The target is a phosphate ABC transporter substrate-binding protein from Colwelliaceae.

Target sequence: MNKLKLLLLSSCFTAFSSQAVTVIVHPSNADALDKKAVKKIFLGKTKKFPNGDEAIPIDLKSGQLRGDFLKAVVGKSESQFKAYWSKLVFTGKGQAPRSVDSEAEIVDLISKNPNLIGYVSDGAVNDSVKSVGQF

Starting minibinder sequence: SRRALERLAEQIHDIEIDNDRQYRRDLRSFARDLRDFFRRWLDIDAARTRRERERLERKVFDILDDPNGDPNEALMYALQMMQIVKDYLNR

Co-folded model of the target and the binder:
């Protein structure tokens, strides 16, 4: 393989690196949220934004982005997250995050409700929502 | 009784899922306690529900006996066994 082909393969390999996950809220939400705060909301350990308003997590049903978010922000595999919530739901100590089929649906829901928090890829963010961080 | 169910629910809730060896050990212990619960409460373990409970119980122990088995999968089957009790008590 010549040096030019090796360079192109190297560039493609680095471009395939995992994408950052962007956490979004309604534009009216002025809170600064760090990774730990987002994790607590998605694990039901807190039910409020720092401003005191209700915080309702929205999840994806499946996909690579979901796995990336859970590992990077929540610190759990998909099976660990399912086990965690299944225990809490069974014991009446919480309700699992609502899950939706697409990033576009997450953006649409969050654009309409200031109590929601979710995650999308960078390419799905638009002016109708506010990014609180990339993780 | 509801108190015995509540104790089992606390037990499974308190199982830490981050340490695989302890998770498997605690889940195996829970599955034994749940089996003993069904033996003690024979009216919950009627013929139809007994077959379902026995099938779920086998899946739990088969997974935990497999070193490559996923204890999160075994947990889900154990919760289905617990659901049999909840359904009976809500009749």
């Amino acid at each position: 393989m010549n040096k030019l082909k090796l360079l192109l393969l190297s560039s493609c390999f680095t471009a395939f690196s995992s994408q950052a996950v962007t956490v979004i809220v309604h534009p009216s939400n002025a809170d600064a949220l760090d990774k730990k705060a987002v994790k607590k909301i998605f694990l039901g350990k807190t039910k409020k934004f720092p401003n005191g308003d209700e915080a309702i997590p929205i999840d994806l049903k499946s996909g690579q982005l979901r796995g990336d978010f859970l590992k990077a922000v929540v610190g759990k595999s998909e099976s660990q997250f399912k086990a965690y919530w299944s225990k809490l739901v069974f014991t009446g100590k919480g309700q699992a995050p609502r899950s939706v089929d697409s990033e576009a649906e997450i953006v649409d829901l969050i654009s309409k409700n200031p109590n929601l928090i979710g995650y999308v890829s960078d390419g799905a963010v638009n002016d109708s929502v506010k990014s609180v961080g990339q993780f | 009784s509801r108190r015995a169910l509540e104790r089992l629910a606390e037990q499974i809730h308190d199982i830490e899922i981050d340490n695989d060896r302890q998770y498997r050990r605690d889940l195996r212990s829970f599955a034994r306690d749940l089996r003993d619960f069904f033996r003690r409460w024979l009216d919950i373990d009627a013929a139809r529900t007994r077959r379902e409970r026995e099938r779920l119980e086998r899946k739990v122990f088969d997974i935990l006996d497999d070193p490559n088995g996923d204890p999160n999968e075994a947990l889900m089957y154990a919760l289905q066994m617990m659901q049999i009790v909840k359904d009976y008590l809500n009749r």

All structures and changes in binding described here are computational predictions, not laboratory measurements.

The first round tests N72L, which would seem to leave predicted affinity for the target far lower. In the starting design, Asn72 in binder helix 4 hydrogen-bonds to target Ser79 and rests against both Ser79 and Ala83. Leucine is similar in size but cannot form that bond, which may explain the loss, although the variant cannot be placed on the target with any confidence. The starting design remains the current lead.

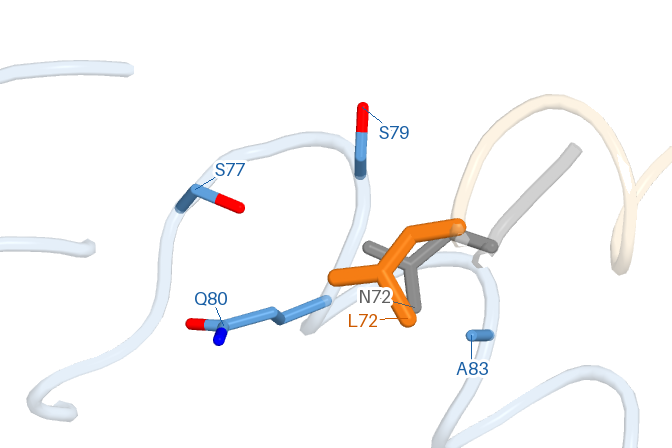
N72L near target Ser77, Ser79, Gln80 and Ala83, with the old side chain in gray, the new one in orange and target residues in blue. These views use one predicted model apiece and draw its polar contacts as dashes; a bond that most other predictions lack is treated as absent in the text.

The next substitution is K86R, further along helix 4: a better binder, by prediction. Like the lysine it replaces, Arg86 lies against target Phe90 and hydrogen-bonds to its backbone, and binder Gln83 now meets Phe90 as well. The flat guanidinium group may be better suited to covering an aromatic residue while donating a hydrogen bond. K86R is carried forward.

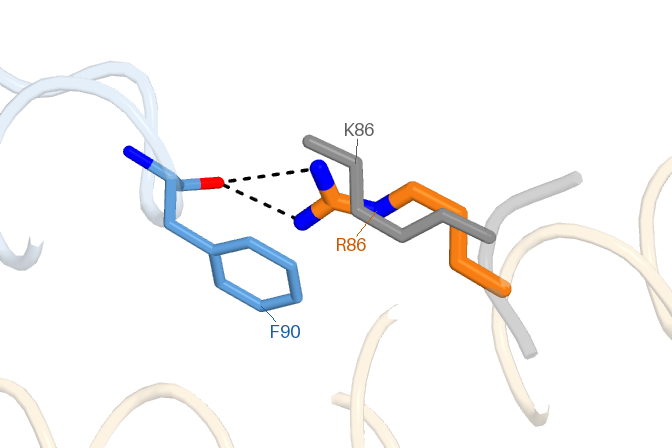
K86R beside target Phe90.

The M76L variant, modelled in complex with the target, is seemingly a stronger binder than the current lead. Met76 in binder helix 4 contacts target Lys82 and Ser86, whereas Leu76 contacts only Lys82, so the contacts alone do not explain the gain. The less flexible leucine may sit more readily against the hydrocarbon part of the lysine side chain. M76L is kept alongside K86R.

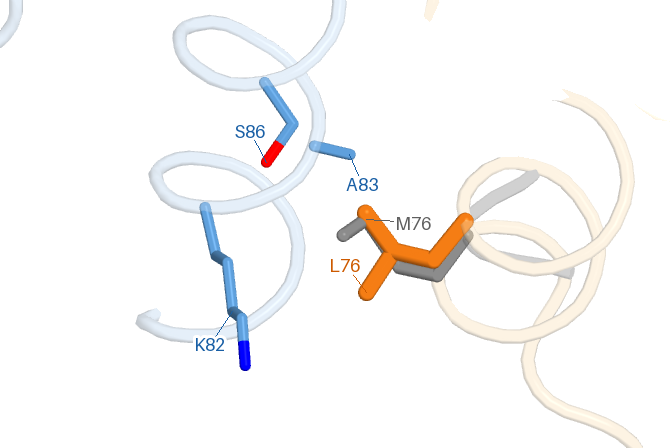
M76L with target Lys82, Ala83 and Ser86.

At the same position, it would seem that L76K leaves computed affinity much lower. Leu76 offers target Lys82 a nonpolar surface, and the substitution puts a positive charge in its place. Repulsion and the cost of partly burying a charge are both plausible causes, but no reliable bound structure emerges to distinguish them. Leu76 stays.

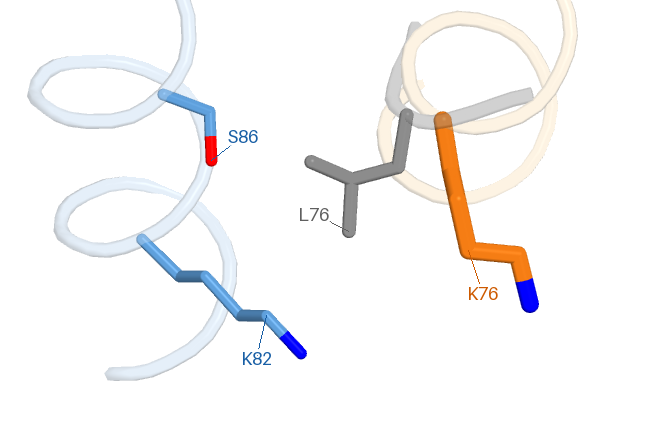
L76K near target Lys82 and Ser86.

One helical turn along comes L79V: a worse binder in the prediction. Binder Leu79 spans target Ser86 and Phe90, while the shorter valine reaches only Phe90. The lost reach probably matters, and valine's lower preference for helices may add to the cost. The current lead keeps Leu79.

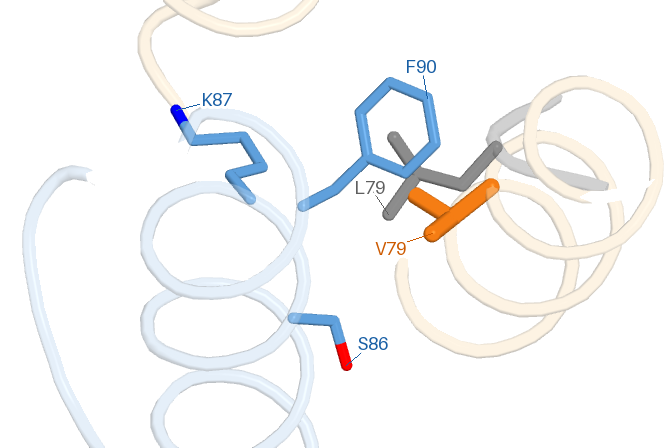
L79V with target Ser86, Lys87 and Phe90.

Modelled with the target, the L75M variant seemingly binds about as well as the current lead. Either side chain at this helix 4 position rests on target Ala83, and the variant adds a contact between binder Leu79 and target Lys87. The small alanine surface appears to accept both hydrophobic partners equally. The substitution is not adopted.

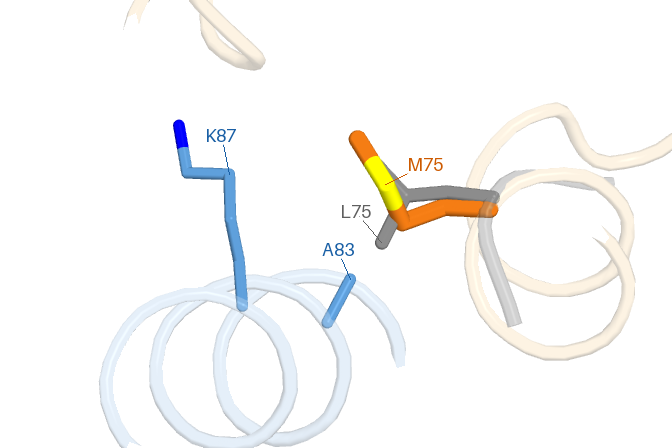
L75M beside target Ala83 and Lys87.

It would seem that Q83I, also in helix 4, lowers predicted affinity. Isoleucine preserves the contact that binder Gln83 makes with target Phe90, but binder Arg86 loses its hydrogen bond to the Phe90 backbone. A side chain branched close to the helix may alter how this segment settles against the target. Gln83 is retained.

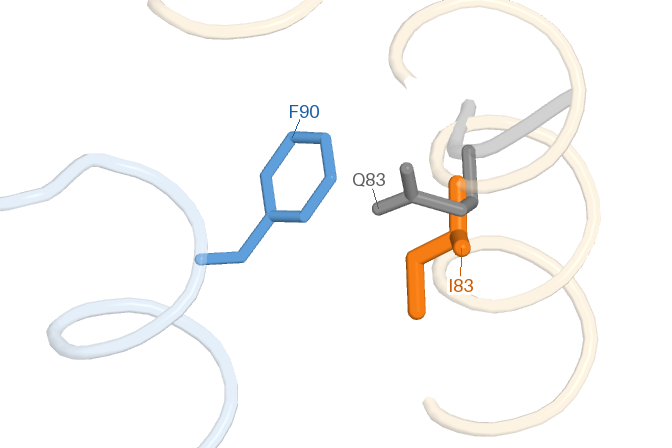
Q83I next to target Phe90.

The following round puts an aromatic ring there with Q83F: a poorer binder, as computed. Phe83 still touches target Phe90, and binder Ile17 gains contacts with target Ala83 and Lys87, so the contacts give no clear reason for the decline. Together with Q83I, the result suggests that this position prefers a flexible polar side chain to a hydrophobic one. The current lead is unchanged.

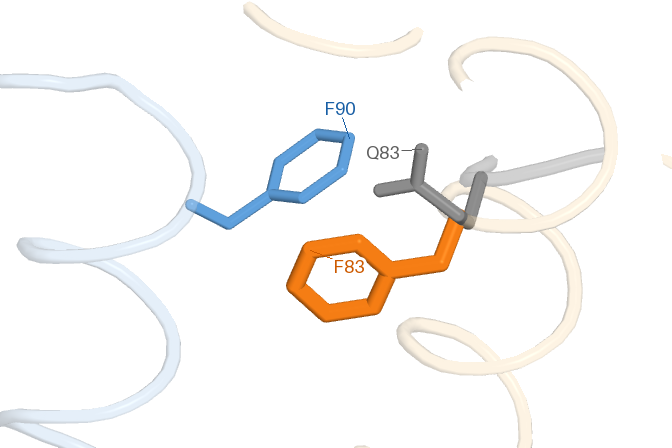
Q83F next to target Phe90.

The R86L variant is seemingly a weaker binder in the modelled complex. Leucine maintains the packing of binder Arg86 against target Phe90 but has no side-chain donor for the hydrogen bond to its backbone. In this design, leucine's nonpolar contact apparently does not replace what arginine supplies, and Arg86 stays.

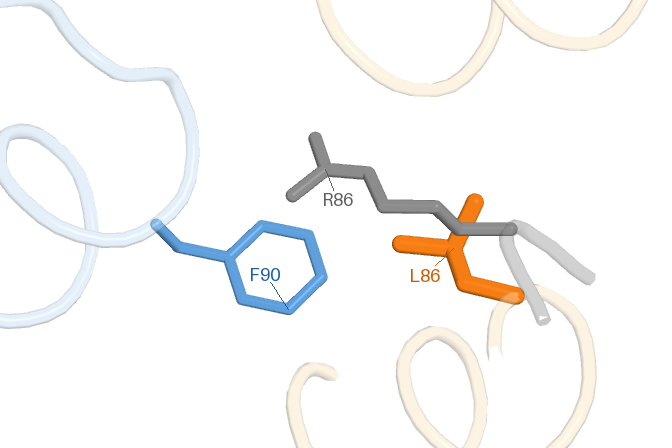
R86L beside target Phe90.

In the binder loop after helix 1, N19D would seem to leave predicted affinity higher. Asn19 has no consistent contact with the target, whereas Asp19 hydrogen-bonds to target Gln80. Its neighbors also change partners: binder Ile17 gains a backbone hydrogen bond to target Lys76 and a contact with Ala83, while binder Asp18 gives up its salt bridge to that lysine. The carboxylate, a strong hydrogen-bond acceptor, may favor a loop arrangement worth more than the lost ion pair. N19D joins the current lead.

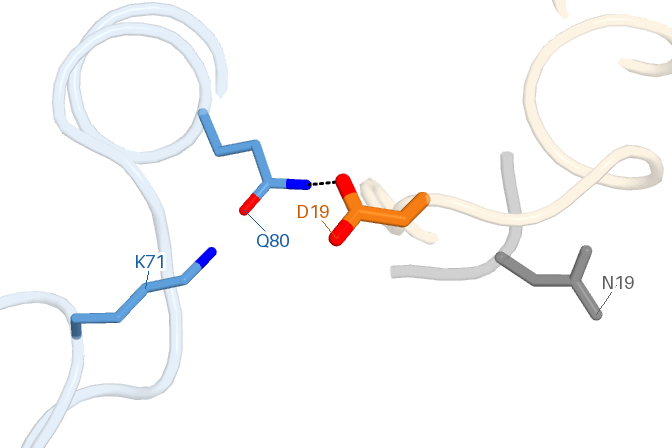
N19D with target Lys71 and Gln80, the earlier binder superimposed on the variant's pose.

With Asp19 in place, R86L is tested again: once more a worse binder by prediction. As before, Leu86 contacts target Phe90 without the backbone hydrogen bond that arginine makes. The altered loop does not appear to offset this change in helix 4, and the current lead keeps Arg86.

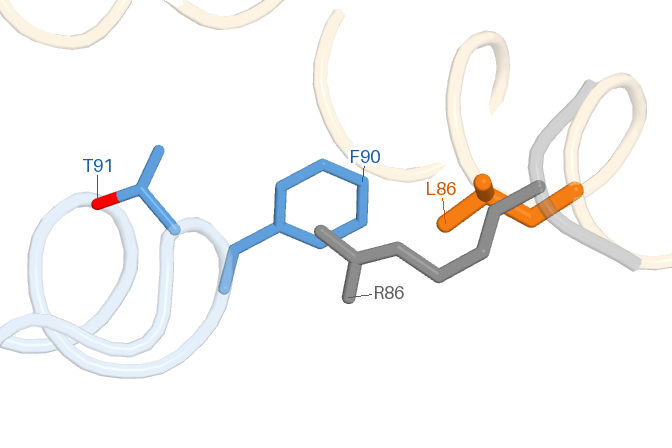
R86L with target Phe90 and Thr91.

The L5F variant, modelled on the target, seemingly binds more strongly. Leu5 in binder helix 1 makes no sustained target contact, but Phe5 reaches target Phe90, which already touches binder Leu79, Met82, Gln83 and Arg86. The larger aromatic side chain probably helps enclose that ring, adding helix 1 to a pocket formed by helix 4. L5F is carried forward.

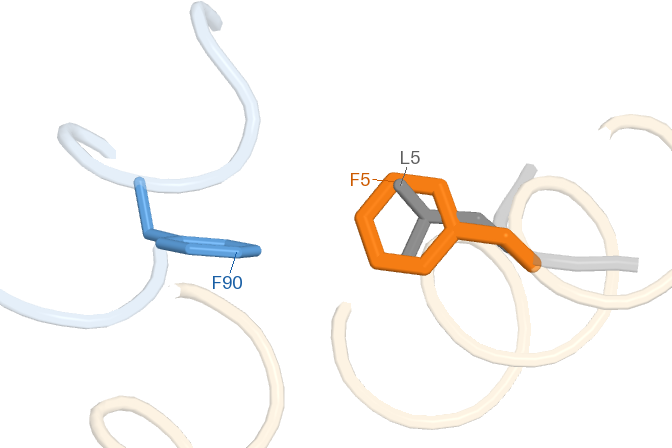
L5F beside target Phe90.

It would seem that M82L leaves expected affinity about where it was. Both methionine and leucine at this helix 4 position lie against target Phe90, suggesting that either medium-sized hydrophobic side chain can line this part of the pocket. Met82 remains in the current lead.

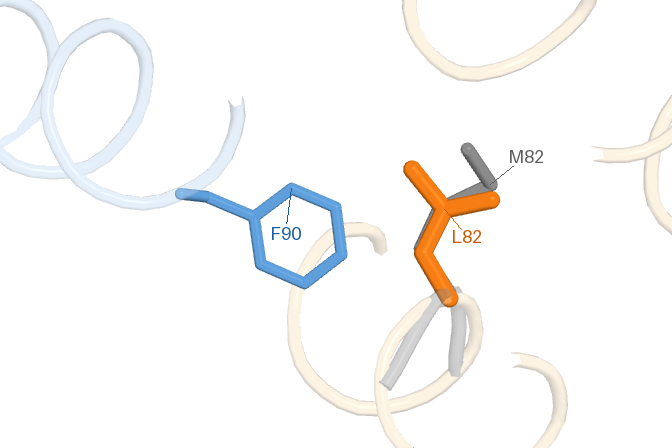
M82L next to target Phe90.

The next round moves to the binder's N-terminus with S1A: no appreciable change in predicted binding. Neither serine nor alanine has a lasting contact with the target, so removing the hydroxyl presumably costs the interface nothing. Ser1 is kept.

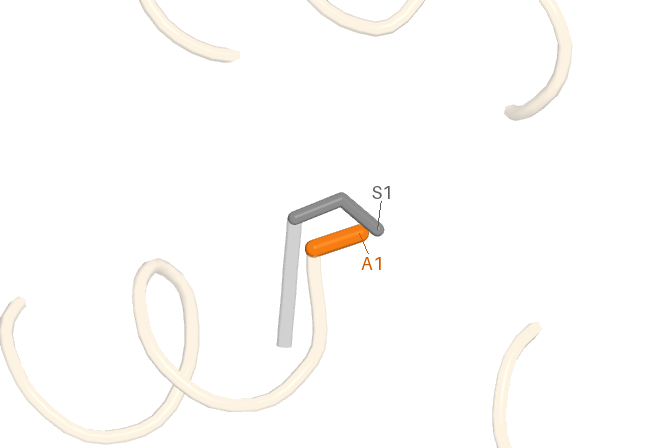
S1A, with no target residue near enough to be drawn.

In the modelled complex, the R86V variant is seemingly little different as a binder from the current lead. Valine touches target Phe90 and loses the backbone hydrogen bond, just as leucine does, so the contacts do not explain their different outcomes. Valine's shape may fit better, or binder Phe5, absent in both R86L rounds, may make the bond less important. No variant separates these possibilities, and Arg86 is retained.

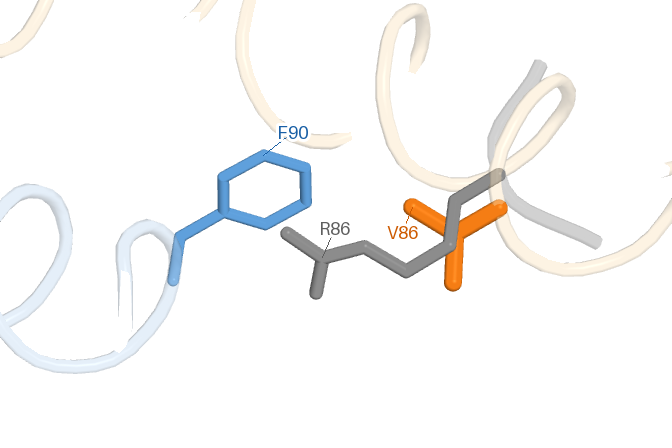
R86V beside target Phe90.

It would seem that L76D, back in the earlier part of helix 4, leaves predicted affinity far lower. Whereas binder Leu76 rests against target Lys82, aspartate only grazes it despite the complementary charge. Binder Ile17 and Asp19 lose their respective hydrogen bonds to target Lys76 and Gln80, and binder Asn72 loses contact with Gln80. The salt bridge from binder Asp18 to target Lys76 returns, as does a contact from binder Leu75 to target Lys87, without making up the deficit. Since both lysine and aspartate fare badly here, the position probably depends on nonpolar packing more than on charge pairing. Leu76 stays.

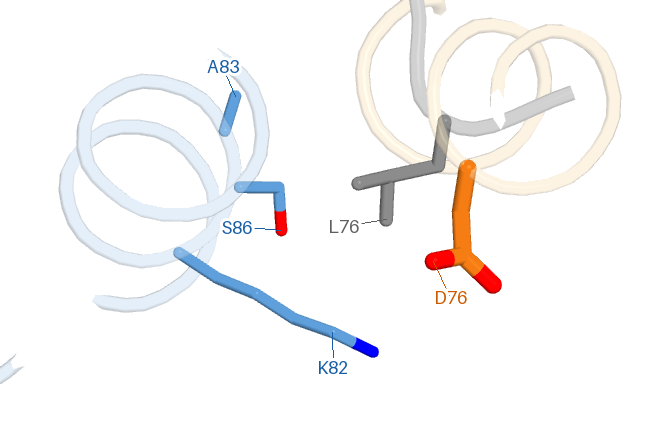
L76D with target Lys82, Ala83 and Ser86.

A turn earlier in the helix is N72H: a much worse binder, as modelled. Histidine keeps the contacts of binder Asn72 with target Ser79, Gln80 and Ala83, but loses the hydrogen bond to Ser79. Although histidine can form hydrogen bonds, its larger ring probably cannot present a donor or acceptor where the amide does. Read with N72L, this points to a need for precise polar geometry, and Asn72 is kept.

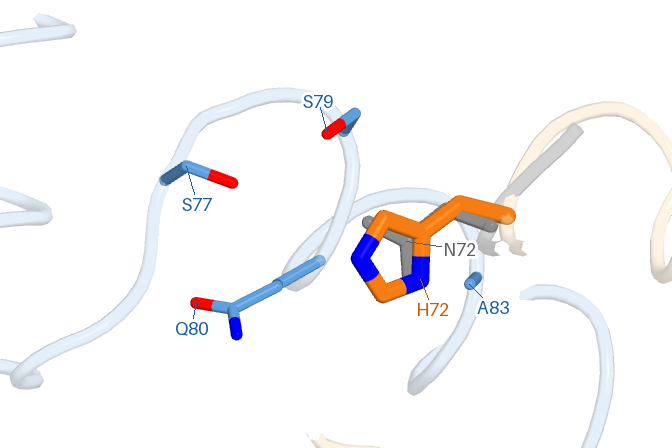
N72H with target Ser77, Ser79, Gln80 and Ala83.

The A9S variant, modelled with the target, seemingly binds much as the current lead does. Ala9 in binder helix 1 only brushes target Thr91, and serine does the same, with no hydrogen bond to the target from its added hydroxyl. The position appears to lie at the rim of the interface, and the substitution is not adopted.

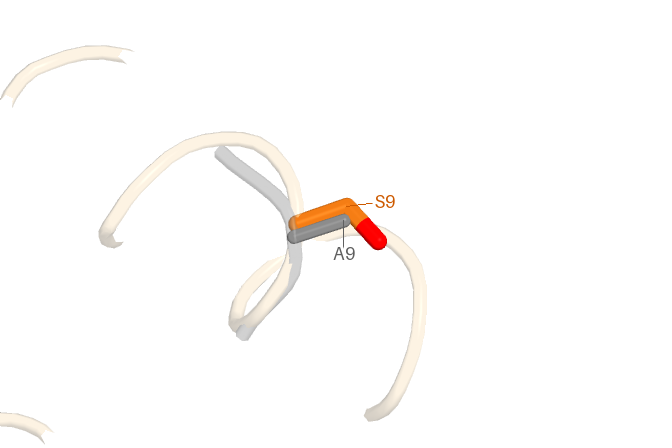
A9S, with no target residue close enough to be shown.

The best design in the series carries L5F, N19D, M76L and K86R. It is predicted to bind far better than the starting design, and its interface is modelled with confidence.

Final sequence: SRRAFERLAEQIHDIEIDDDRQYRRDLRSFARDLRDFFRRWLDIDAARTRRERERLERKVFDILDDPNGDPNEALLYALQMMQIVRDYLNR

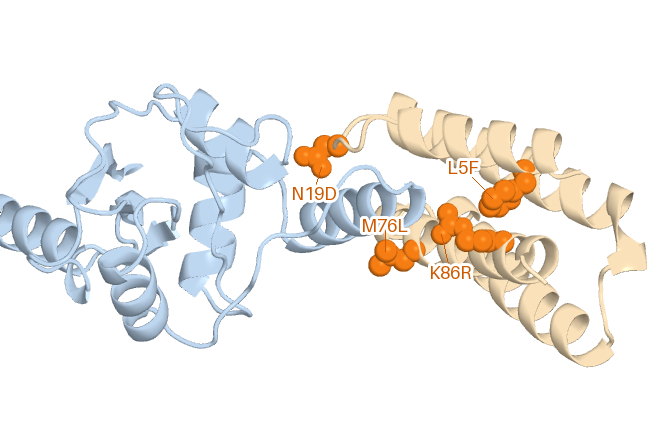
The whole final complex, with the target in pale blue, the binder in pale orange and the side chains that differ from the start as orange spheres.

The predictions favor a binder that follows the target's helical surface from Ser79 to Thr91, with specific hydrogen bonds at one end and a pocket for Phe90 at the other. In that pocket they favor an aromatic residue at binder position 5, the reach of leucine at 79, and methionine or leucine at 82. Greater hydrophobicity is not always rewarded, since glutamine outperforms isoleucine and phenylalanine at 83. Arginine is preferred to lysine and leucine at 86, although valine matches it in the design containing Phe5.

At the other end, the predictions favor binder Asn72 for its hydrogen bond to target Ser79, leucine at binder position 76 against target Lys82, and leucine or methionine at 75 over target Ala83. In the binder loop, they favor Asp19 bonded to target Gln80, alongside backbone hydrogen bonds linking binder Ile17 to target Lys76 and binder His13 and Ile15 to target Lys87, although those three binder residues are not themselves varied. Small changes at binder positions 1 and 9 make little difference. The substitutions most to be avoided, with the largest predicted losses, are leucine or histidine in place of Asn72 and a charge of either sign at binder position 76.